The target is a BC1872 family protein from Paenibacillus, possibly a single domain of it: MTQTALTREQVLALKPGNNLDLIVAIEVMGHEPGEFKDGWIKLGPKFEGCPKRYSTDMSAAWEVIKTVQKEWAWEMKMHNTACEVDVYIGRKVYTSKNVSEAICKAALLAVLDI

The starting binder is an antibody Fv, numbered sequentially along each chain: VH: QVQLQESGPGLVAPSQSLSITCTVSGFSLTDYAVNWVRQPPGKGLEWLGMIAGNGNAYYNSALKSRLSISKDNSKSQVFLKMNSLHTDDTARYYCARPYRRGLLYWGQGTTLTVSS VL: DIVLTQSPASLSASVGETVTITCRASGNIKRFFAWYQQKQGKSPQLLVYYTSRLADGVPSRFSGSGSGTQYSLKINSLQPEDFGSYYCQHIKSPPYTFGGGTKLEIK

The predicted pose of the binder on its target:
């Protein structure tokens, strides 16, 4: 009921890794949080495990794009002088040298409307 | 402030075509999908389709052959077109915008009567 | 297409009672699930999104729950203003089908 809603600042401060992956799994990808161990999601009727590595594995990050593109336009712009990418999802943007992180954070900003 | 308003012809003969316009304000059509939902008199809600921010349209499977959804981003308008109208298409037609994967913002709806 | 089977179709209850409306999906909808209230002659109003999150301004006596294919809306301590129709909807993937509705009448 009263879990504090994630702020923009909290999302932007997340590092690539299990915590960011977990939040993406729940908020963007629709997974249920696990009951047996912090950081787990439900993977089937009787078992739980870690979320996919959305923030560090581009194949997993692409699943995030496939999900959000049903409702939001998206675009990626490469900055060759800084080796960074801007990821736009709707009107939200995140810039990173890590494309998977940028996808995850832009998706969270769009889905949570922060 | 987010607002949606439907406008349509009110009364249409069977076999003719319908065009309903949803005019939006307070948000850009490139940022959010717009959904169409109808409700026949005394009956439940039926999802008709949507157009996503990127312009991709999705339709109710049973009505897909008769529906077309398009938009004009610069005019903030979404268009619902339906061909080959039947009396069963008599309903109140709504447009709605999602917020966090629920349809939070609804227009007031416009009534279509299909009658000879 | 995912079919939502909403039950009951109608329900009578007294002020102060607790009621539960259920919706069963023909496939796993991964908590992309919403509940709407519709009063006579008005547009639907979002009550619950993402299975269990209350829309702004919705009283805390409403709660949503569920996972997989089974979802519920619970109304604790019914008030006179709660009468009307209720609809579930999934938002997993198009088509975003609705349940058949539940008419809640206050005795």
């Amino acid at each position: 009921m009263t879990q504090t809603a994630l702020t923009r600042e909290q999302v932007l401060a997340l590092k690539p890794g299990n915590n960011l992956d977990l939040i993406v799994a729940i908020e963007v990808m629709g997974h249920e949080p696990g009951e047996f161990k912090d950081g787990w999601i439900k993977l089937g009727p009787k078992f739980e495990g870690c979320p996919k590595r959305y923030s560090t594995d581009m194949s997993a990050a692409w699943e995030v794009i496939k999900t959000v593109q049903k409702e939001w336009a998206w675009e990626m712009k490469m900055h060759n002088t800084a080796c960074e990418v801007d990821v736009y999802i709707g009107r939200k943007v995140y810039t990173s040298k890590n494309v998977s992180e940028a996808i995850c954070k832009a998706a969270l900003l769009a889905v949570l409307d922060i | 402030q987010v607002q949606l308003q439907e406008s349509g012809p009110g009364l249409v003969a069977p076999s003719q075509s319908l065009s309903i316009t949803c005019t939006v304000s307070g948000f850009s059509l490139t940022d959010y999908a717009v959904n169409w939902v109808r409700q026949p008199p005394g009956k439940g809600l039926e999802w008709l389709g949507m157009i996503a921010g990127n312009g991709n349209a999705y339709y109710n499977s049973a009505l897909k052959s008769r529906l077309s959804i398009s938009k004009d981003n610069s005019k903030s308008q979404v268009f619902l077109k339906m061909n080959s109208l039947h009396t069963d298409d008599t309903a109140r037609y709504y447009c709605a915008r999602p917020y966090r994967r629920g349809l939070l913002y609804w227009g007031q709806g416009t009534t279509l009567t299909v009658s000879s | 297409d995912i079919v939502l089977t909403q039950s009951p179709a109608s329900l009578s209850a007294s002020v102060g009672e607790t009621v539960t409306i259920t919706c069963r999906a023909s496939g796993n909808i991964k908590r992309f699930f919403a509940w709407y209230q519709q009063k006579q002659g008005k547009s639907p109003q979002l009550l619950v999104y993402y299975t269990s999150r209350l829309a702004d301004g919705v009283p805390s006596r409403f709660s949503g729950s569920g996972s997989g294919t089974q979802y519920s809306l619970k109304i604790n301590s019914l008030q006179p203003e709660d009468f009307g129709s209720y609809y579930c909807q999934h938002i997993k993937s198009p088509p975003y089908t609705f349940g058949g509705g539940t008419k809640l009448e206050i005795k």

The site we are considering combines helical residues of the target, including I26, V28, M29, T67 to E71 and V111, with loop residues such as G30 to E32, W72, A73 and D113. Every structure here is a model, and every effect on binding comes from computation rather than experiment. The starting antibody, which the modelling cannot place reliably on the target, is our first baseline.

We begin with heavy-chain G53K/R100S, which is predicted to impair binding. CDR-H2 gains a positive charge and CDR-H3 loses one, but neither design has a dependable pose, so contacts cannot explain the decline.

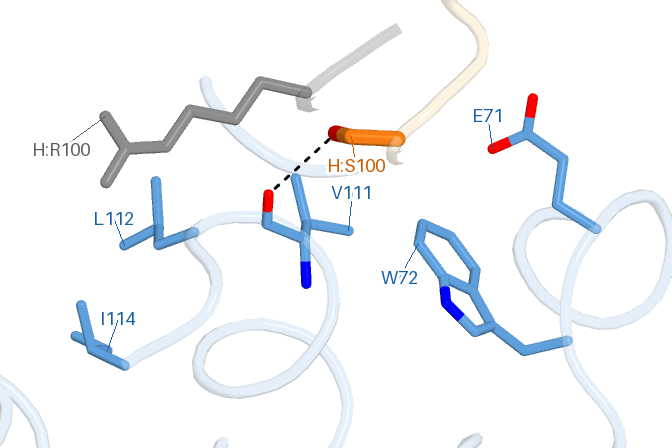
Heavy-chain R100S near the target's E71, W72 and V111, with the old side chain gray, the new one orange and target residues blue. These views use one predicted model apiece and draw its polar contacts as dashes; some don't hold up in repeat predictions, and the text doesn't count them.

With light-chain R53M, binding is presumably maintained. Trading a charge for a flexible hydrophobic side chain in CDR-L2 leaves the placement uncertain, and we keep the baseline.

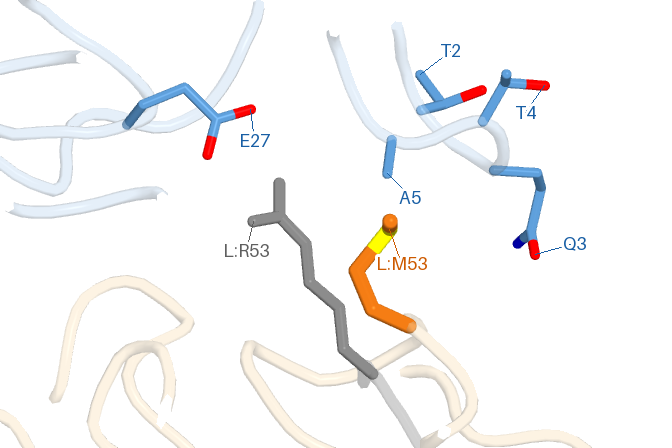
Light-chain R53M beside the target's T2, Q3, T4 and E27.

Light-chain R31N/F32L is expected to bind less strongly than the baseline. Both CDR-L1 side chains shrink, losing a charge and an aromatic ring, and there is still no trustworthy interface to interpret.

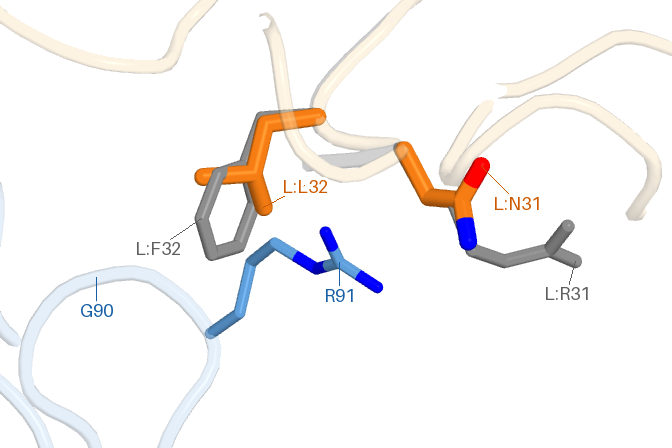
Light-chain R31N/F32L near the target's G90 and R91, with the old binder laid onto the new pose.

For light-chain R31K/F32H/R53L, predicted affinity declines. This candidate keeps a positive charge and a ring in CDR-L1 and makes CDR-L2 more hydrophobic, but without a settled pose we cannot say which edit matters.

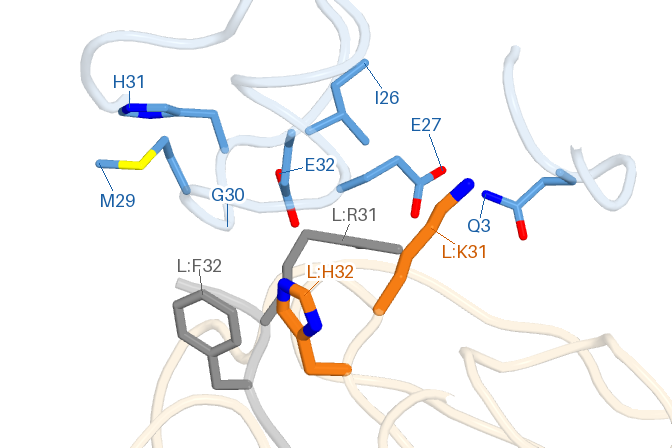
Light-chain R31K/F32H near the target's I26, E27 and M29 to E32.

In the heavy-chain R101Y candidate, the modelled interaction is greatly strengthened. A well-defined pose appears. The new CDR-H3 tyrosine hydrogen-bonds to the backbone of the target's V28 and rests against its V111, while the tyrosine's own backbone bonds to the target's E71. A rigid ring with a polar tip plausibly suits this partly hydrophobic spot better than a flexible, charged arginine. This becomes the baseline.

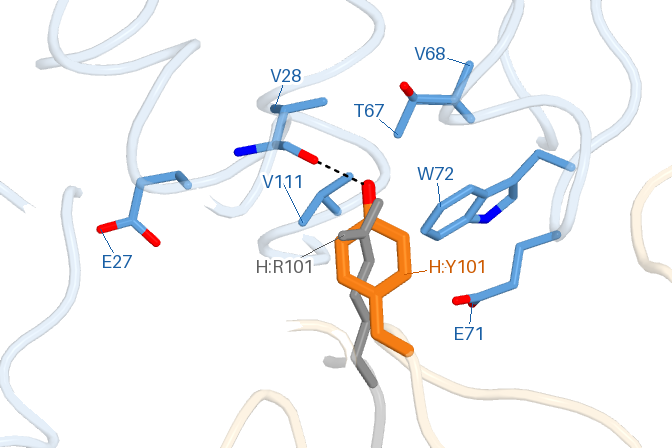
Heavy-chain R101Y among the target's V28, T67, E71 and V111.

Swapped into that baseline, heavy-chain Y99R lowers predicted binding. This CDR-H3 tyrosine lies against the target's D113 and hydrogen-bonds to it, whereas the arginine only grazes the target's E71 and V111. Its neighbors shift too: heavy-chain R100 gains a salt bridge to the target's E27 but loses its backbone bond to V111 and its contact with L112, and heavy-chain Y101 leaves V111. In this setting, the new contacts apparently do not repay the losses.

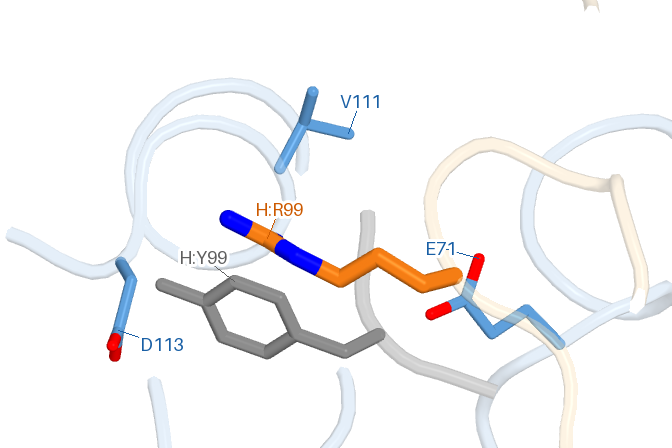
Heavy-chain Y99R with the target's E71, V111 and D113.

With light-chain R31N alone, expected binding is sharply reduced. In the baseline, this CDR-L1 arginine hydrogen-bonds to the backbone of the target's I26, G30 and H31 and lies along its G30 and E32. With asparagine, the whole pose becomes uncertain. The shorter side chain probably cannot offer the same reach and spread of hydrogen-bond donors.

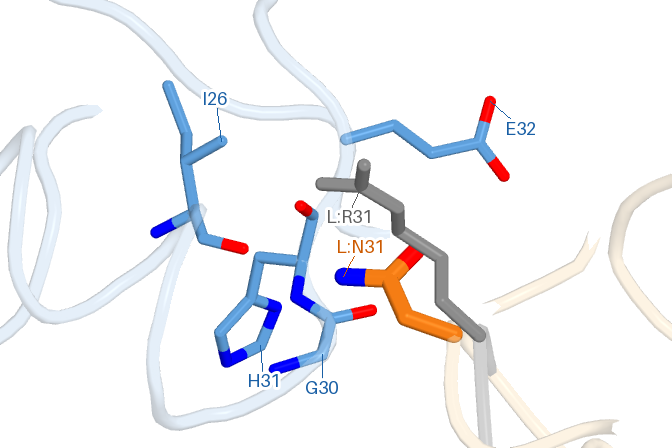
Light-chain R31N laid onto the earlier design's pose, near the target's I26, G30, H31 and E32.

Heavy-chain D31E is predicted to bind about as strongly as the baseline. The longer CDR-H1 acid keeps contact with the target's G90 and forms a salt bridge to its R91. However, the backbone bond to the target's A73 goes, as does one between light-chain I91 and the target's K70. It looks like an even trade, and the aspartate stays.

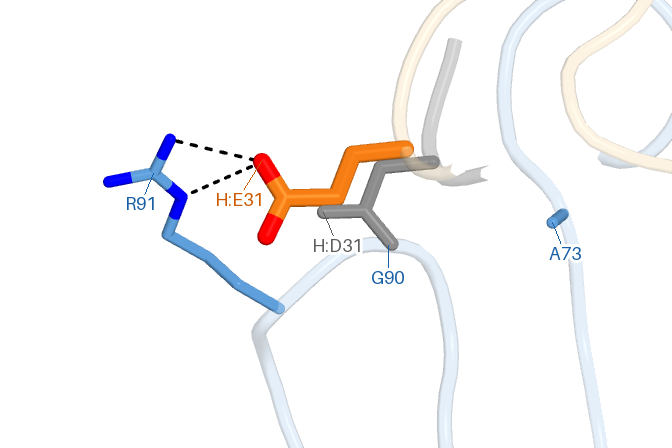
Heavy-chain D31E with the target's A73, G90 and R91.

For light-chain K92Q, predicted affinity improves. Both versions of this CDR-L3 residue bond through their backbone to the target's K70, so the contacts do not explain the gain. Removing a positive charge near that lysine may ease repulsion. We carry the glutamine forward.

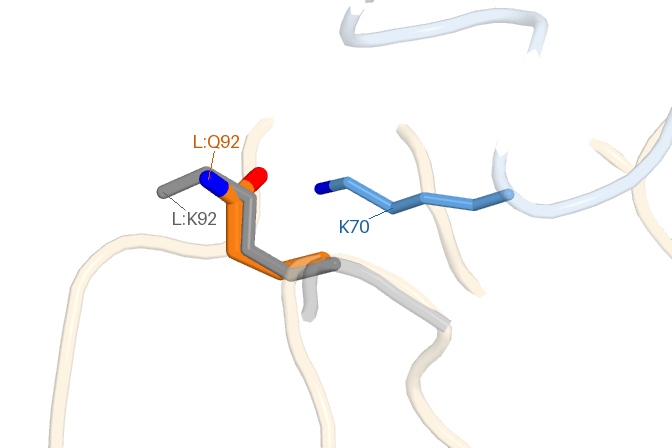
Light-chain K92Q beside the target's K70.

In the heavy-chain Y32V candidate, the modelled interaction is preserved. The CDR-H1 tyrosine leans on the target's W72, while valine makes only glancing contact with W72 and E71. The ring therefore seems to contribute little, and the baseline is unchanged.

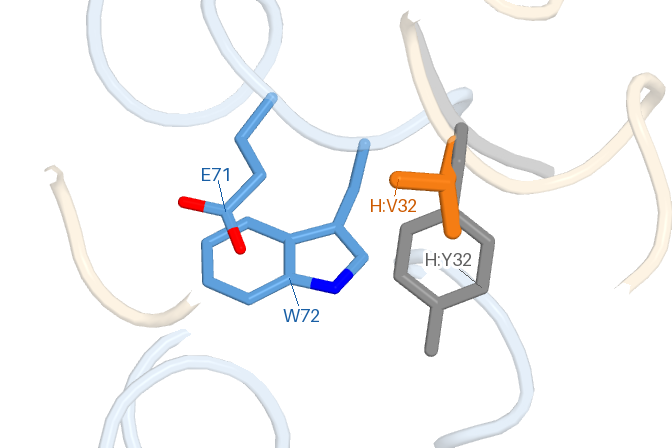
Heavy-chain Y32V beside the target's E71 and W72.

Heavy-chain D31G with light-chain R31N/I91L severely impairs predicted binding. The pose is no longer reliable. In the baseline, heavy-chain D31 bonds to the backbone of the target's A73, light-chain R31 holds the target's loop around G30, and light-chain I91 just brushes its E71. Since R31N has already unsettled the pose by itself, it could account for this, and we learn little about its companions.

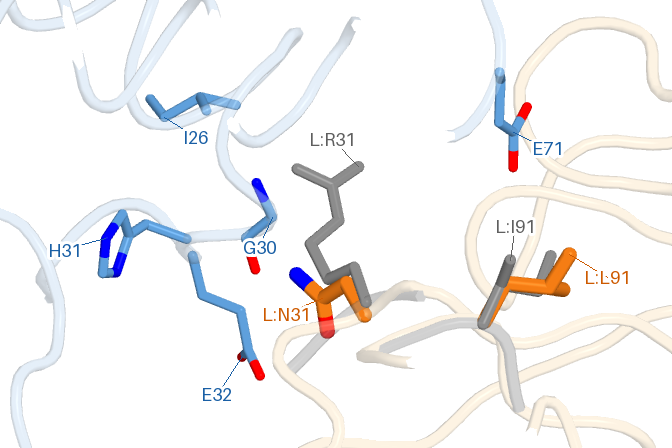
Light-chain R31N/I91L laid onto the earlier design's pose, near the target's I26, G30 to E32 and E71.

With heavy-chain A33N/Y99R and light-chain Y50I, binding is presumably enhanced. In CDR-H1, asparagine keeps the alanine's backbone bond and packing with the target's E71, and adds hydrogen bonds to the backbone of its Q69 and K70. An amide is well suited to such exposed backbone at the end of a helix. Heavy-chain R99 gives up the target's D113 for the backbone of its V111. In CDR-L2, isoleucine loses the tyrosine's bonds to the backbone of the target's I26, E27 and G30, but still sits against G30.

Nearby, heavy-chain R100 forms a salt bridge with the target's E27, and heavy-chain Y101 shifts from the target's V111 to its T67. Y99R alone was unfavorable, so context seems to matter, although we cannot credit any one edit. All three enter the baseline.

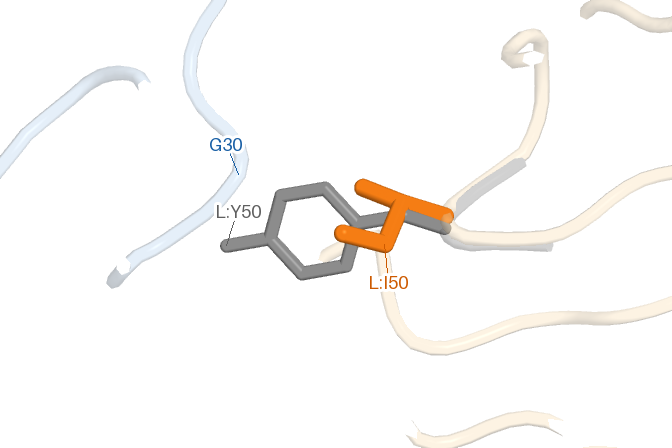
Light-chain Y50I beside the target's G30, with the old binder laid onto the new pose.

Heavy-chain N54S is expected to bind as strongly as the baseline. Either small polar residue in CDR-H2 merely skims the target's A73, which fits a position at the rim of the interface. We keep the asparagine.

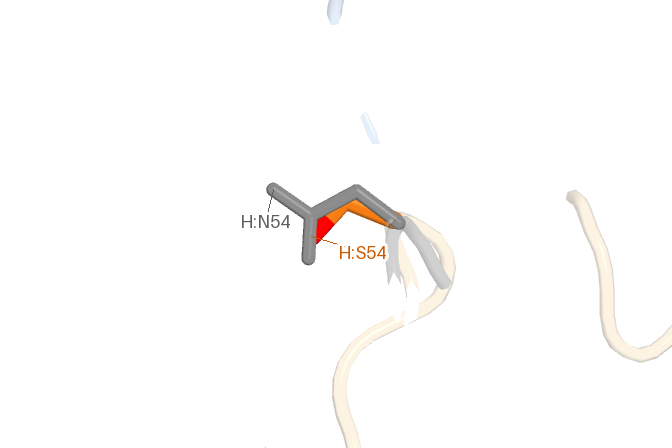
Heavy-chain N54S, with no target residue close enough to be drawn.

For heavy-chain Y32V/R100Y, predicted affinity rises. Valine touches the target's E71 and W72, as the tyrosine does before it. Heavy-chain Y100 keeps the backbone bond to the target's E71, but gives up the arginine's salt bridge to E27 and its packing against V111. These contacts offer no explanation for the gain. Y32V was neutral earlier, which hints at R100Y, but that was a different background. The pair becomes the baseline.

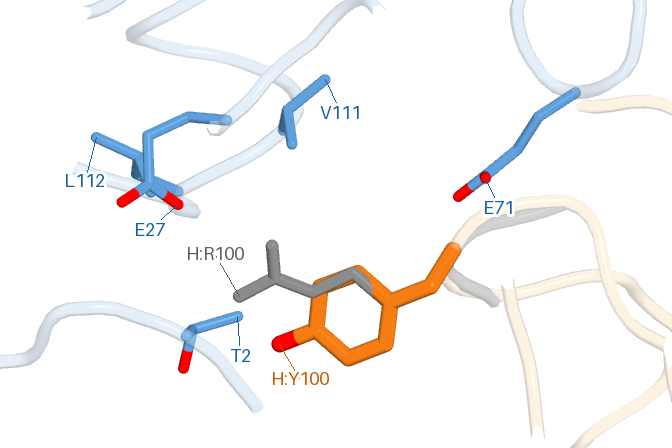
Heavy-chain R100Y with the target's E27, E71, V111 and L112.

In the candidate with heavy-chain T30K and light-chain R31F/Y49A, the modelled interaction is greatly weakened. Light-chain R31 now bonds to the backbone of the target's M29 and lies against its H31. Phenylalanine keeps that packing, but its side chain cannot donate a hydrogen bond. Heavy-chain position 30 is marginal either way, and light-chain framework position 49 makes no lasting target contact, though it might support the loops.

Elsewhere, heavy-chain V32 and Y101 lose packing against the target's E71, and light-chain F32 leaves its M29. New contacts from heavy-chain R99 to the target's W72 and light-chain S52 to its E32 apparently fail to compensate. Losing the arginine is a plausible cause, but it is not isolated here.

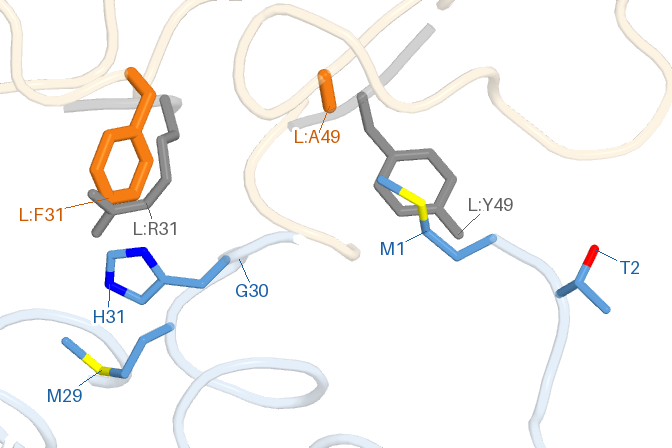
Light-chain R31F/Y49A near the target's M29, G30 and H31.

Swapped into the baseline, heavy-chain Y100D/Y101D cuts predicted binding drastically. Both tyrosines bond through their backbone to the target's E71, and Y101 also reaches the backbone of the target's V28 and packs against its T67, K70 and E71. With aspartates, no dependable pose remains. Removing the rings and placing negative charges beside a glutamate could each contribute.

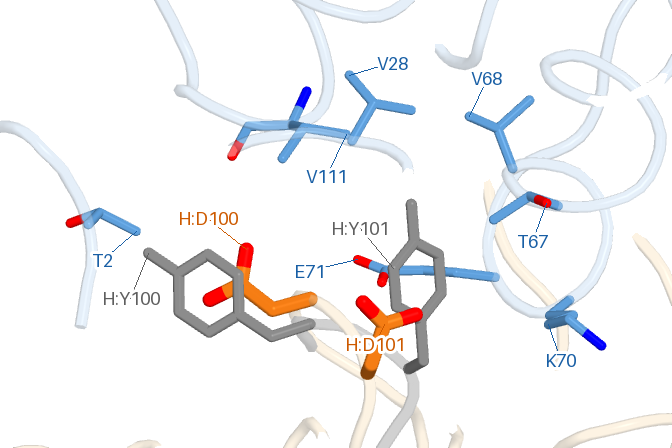
Heavy-chain Y100D/Y101D laid onto the earlier design's pose, near the target's V28, T67, K70 and E71.

With light-chain R31E, binding is presumably reduced. Glutamate touches the target's G30 and hydrogen-bonds to its H31, but the arginine's bond to the backbone of its M29 is gone. A carboxylate cannot donate to backbone carbonyls, and the target's nearby E32 may disfavor another acid. The arginine stays.

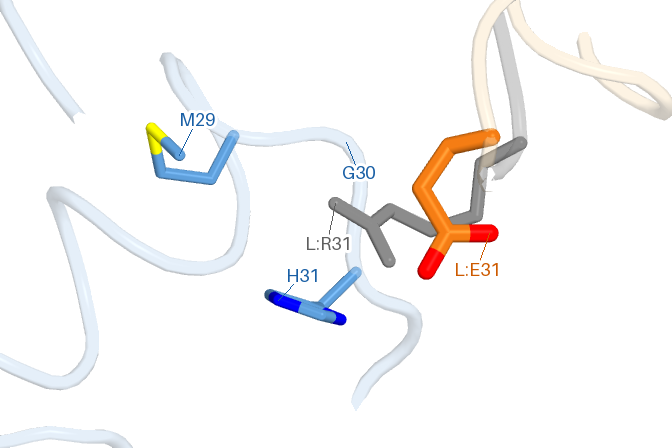
Light-chain R31E with the target's M29, G30 and H31.

The best design overall therefore carries heavy-chain Y32V/A33N/Y99R/R100Y/R101Y and light-chain Y50I/K92Q. It has a confidently modelled interface and is predicted to bind far better than the start: VH: QVQLQESGPGLVAPSQSLSITCTVSGFSLTDVNVNWVRQPPGKGLEWLGMIAGNGNAYYNSALKSRLSISKDNSKSQVFLKMNSLHTDDTARYYCARPRYYGLLYWGQGTTLTVSS VL: DIVLTQSPASLSASVGETVTITCRASGNIKRFFAWYQQKQGKSPQLLVYITSRLADGVPSRFSGSGSGTQYSLKINSLQPEDFGSYYCQHIQSPPYTFGGGTKLEIK

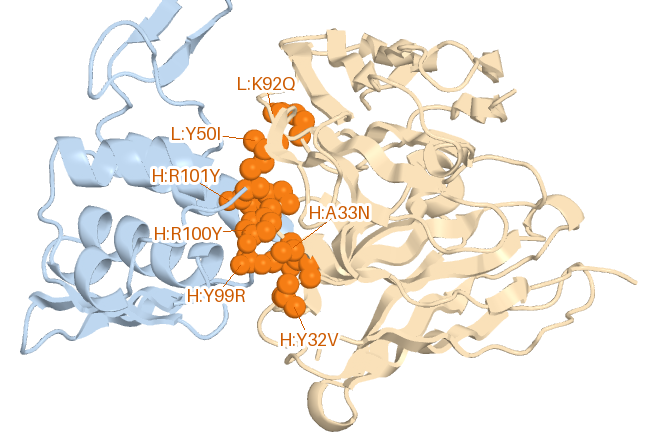
The whole final complex, with the target pale blue, the binder pale orange and the side chains that differ from the start as orange spheres.

So what does this target want? The predictions favor a binder that gathers around its K70 and E71 and hydrogen-bonds extensively to its backbone. The clearest preference is for tyrosine at heavy-chain 101, which supplies both a ring for packing and a hydroxyl for the backbone of the target's V28. Next is arginine at light-chain 31, a long hydrogen-bond donor facing the target's M29 to H31. Neutral glutamine is favored over lysine at light-chain 92, beside the target's K70.

Heavy-chain N33, R99 and Y100 and light-chain I50 are supported only in combination, with the N33 amide meeting the backbone of the target's Q69 and K70, and R99 forming a salt bridge to its E71 in the final model. There, light-chain F32 also packs against the target's M29, T67 and K70, and light-chain R53 pairs with its E32, though neither was varied once a pose existed. Heavy-chain 31, 32 and 54 tolerate the single edits tried.

The predictions argue against shortening light-chain R31 or reversing its charge, against a pair of acids at heavy-chain 100 and 101, and against heavy-chain Y99R on its own. They also warn against trusting a salt bridge for its own sake: here, one can appear without improving predicted binding, and another can vanish while it improves.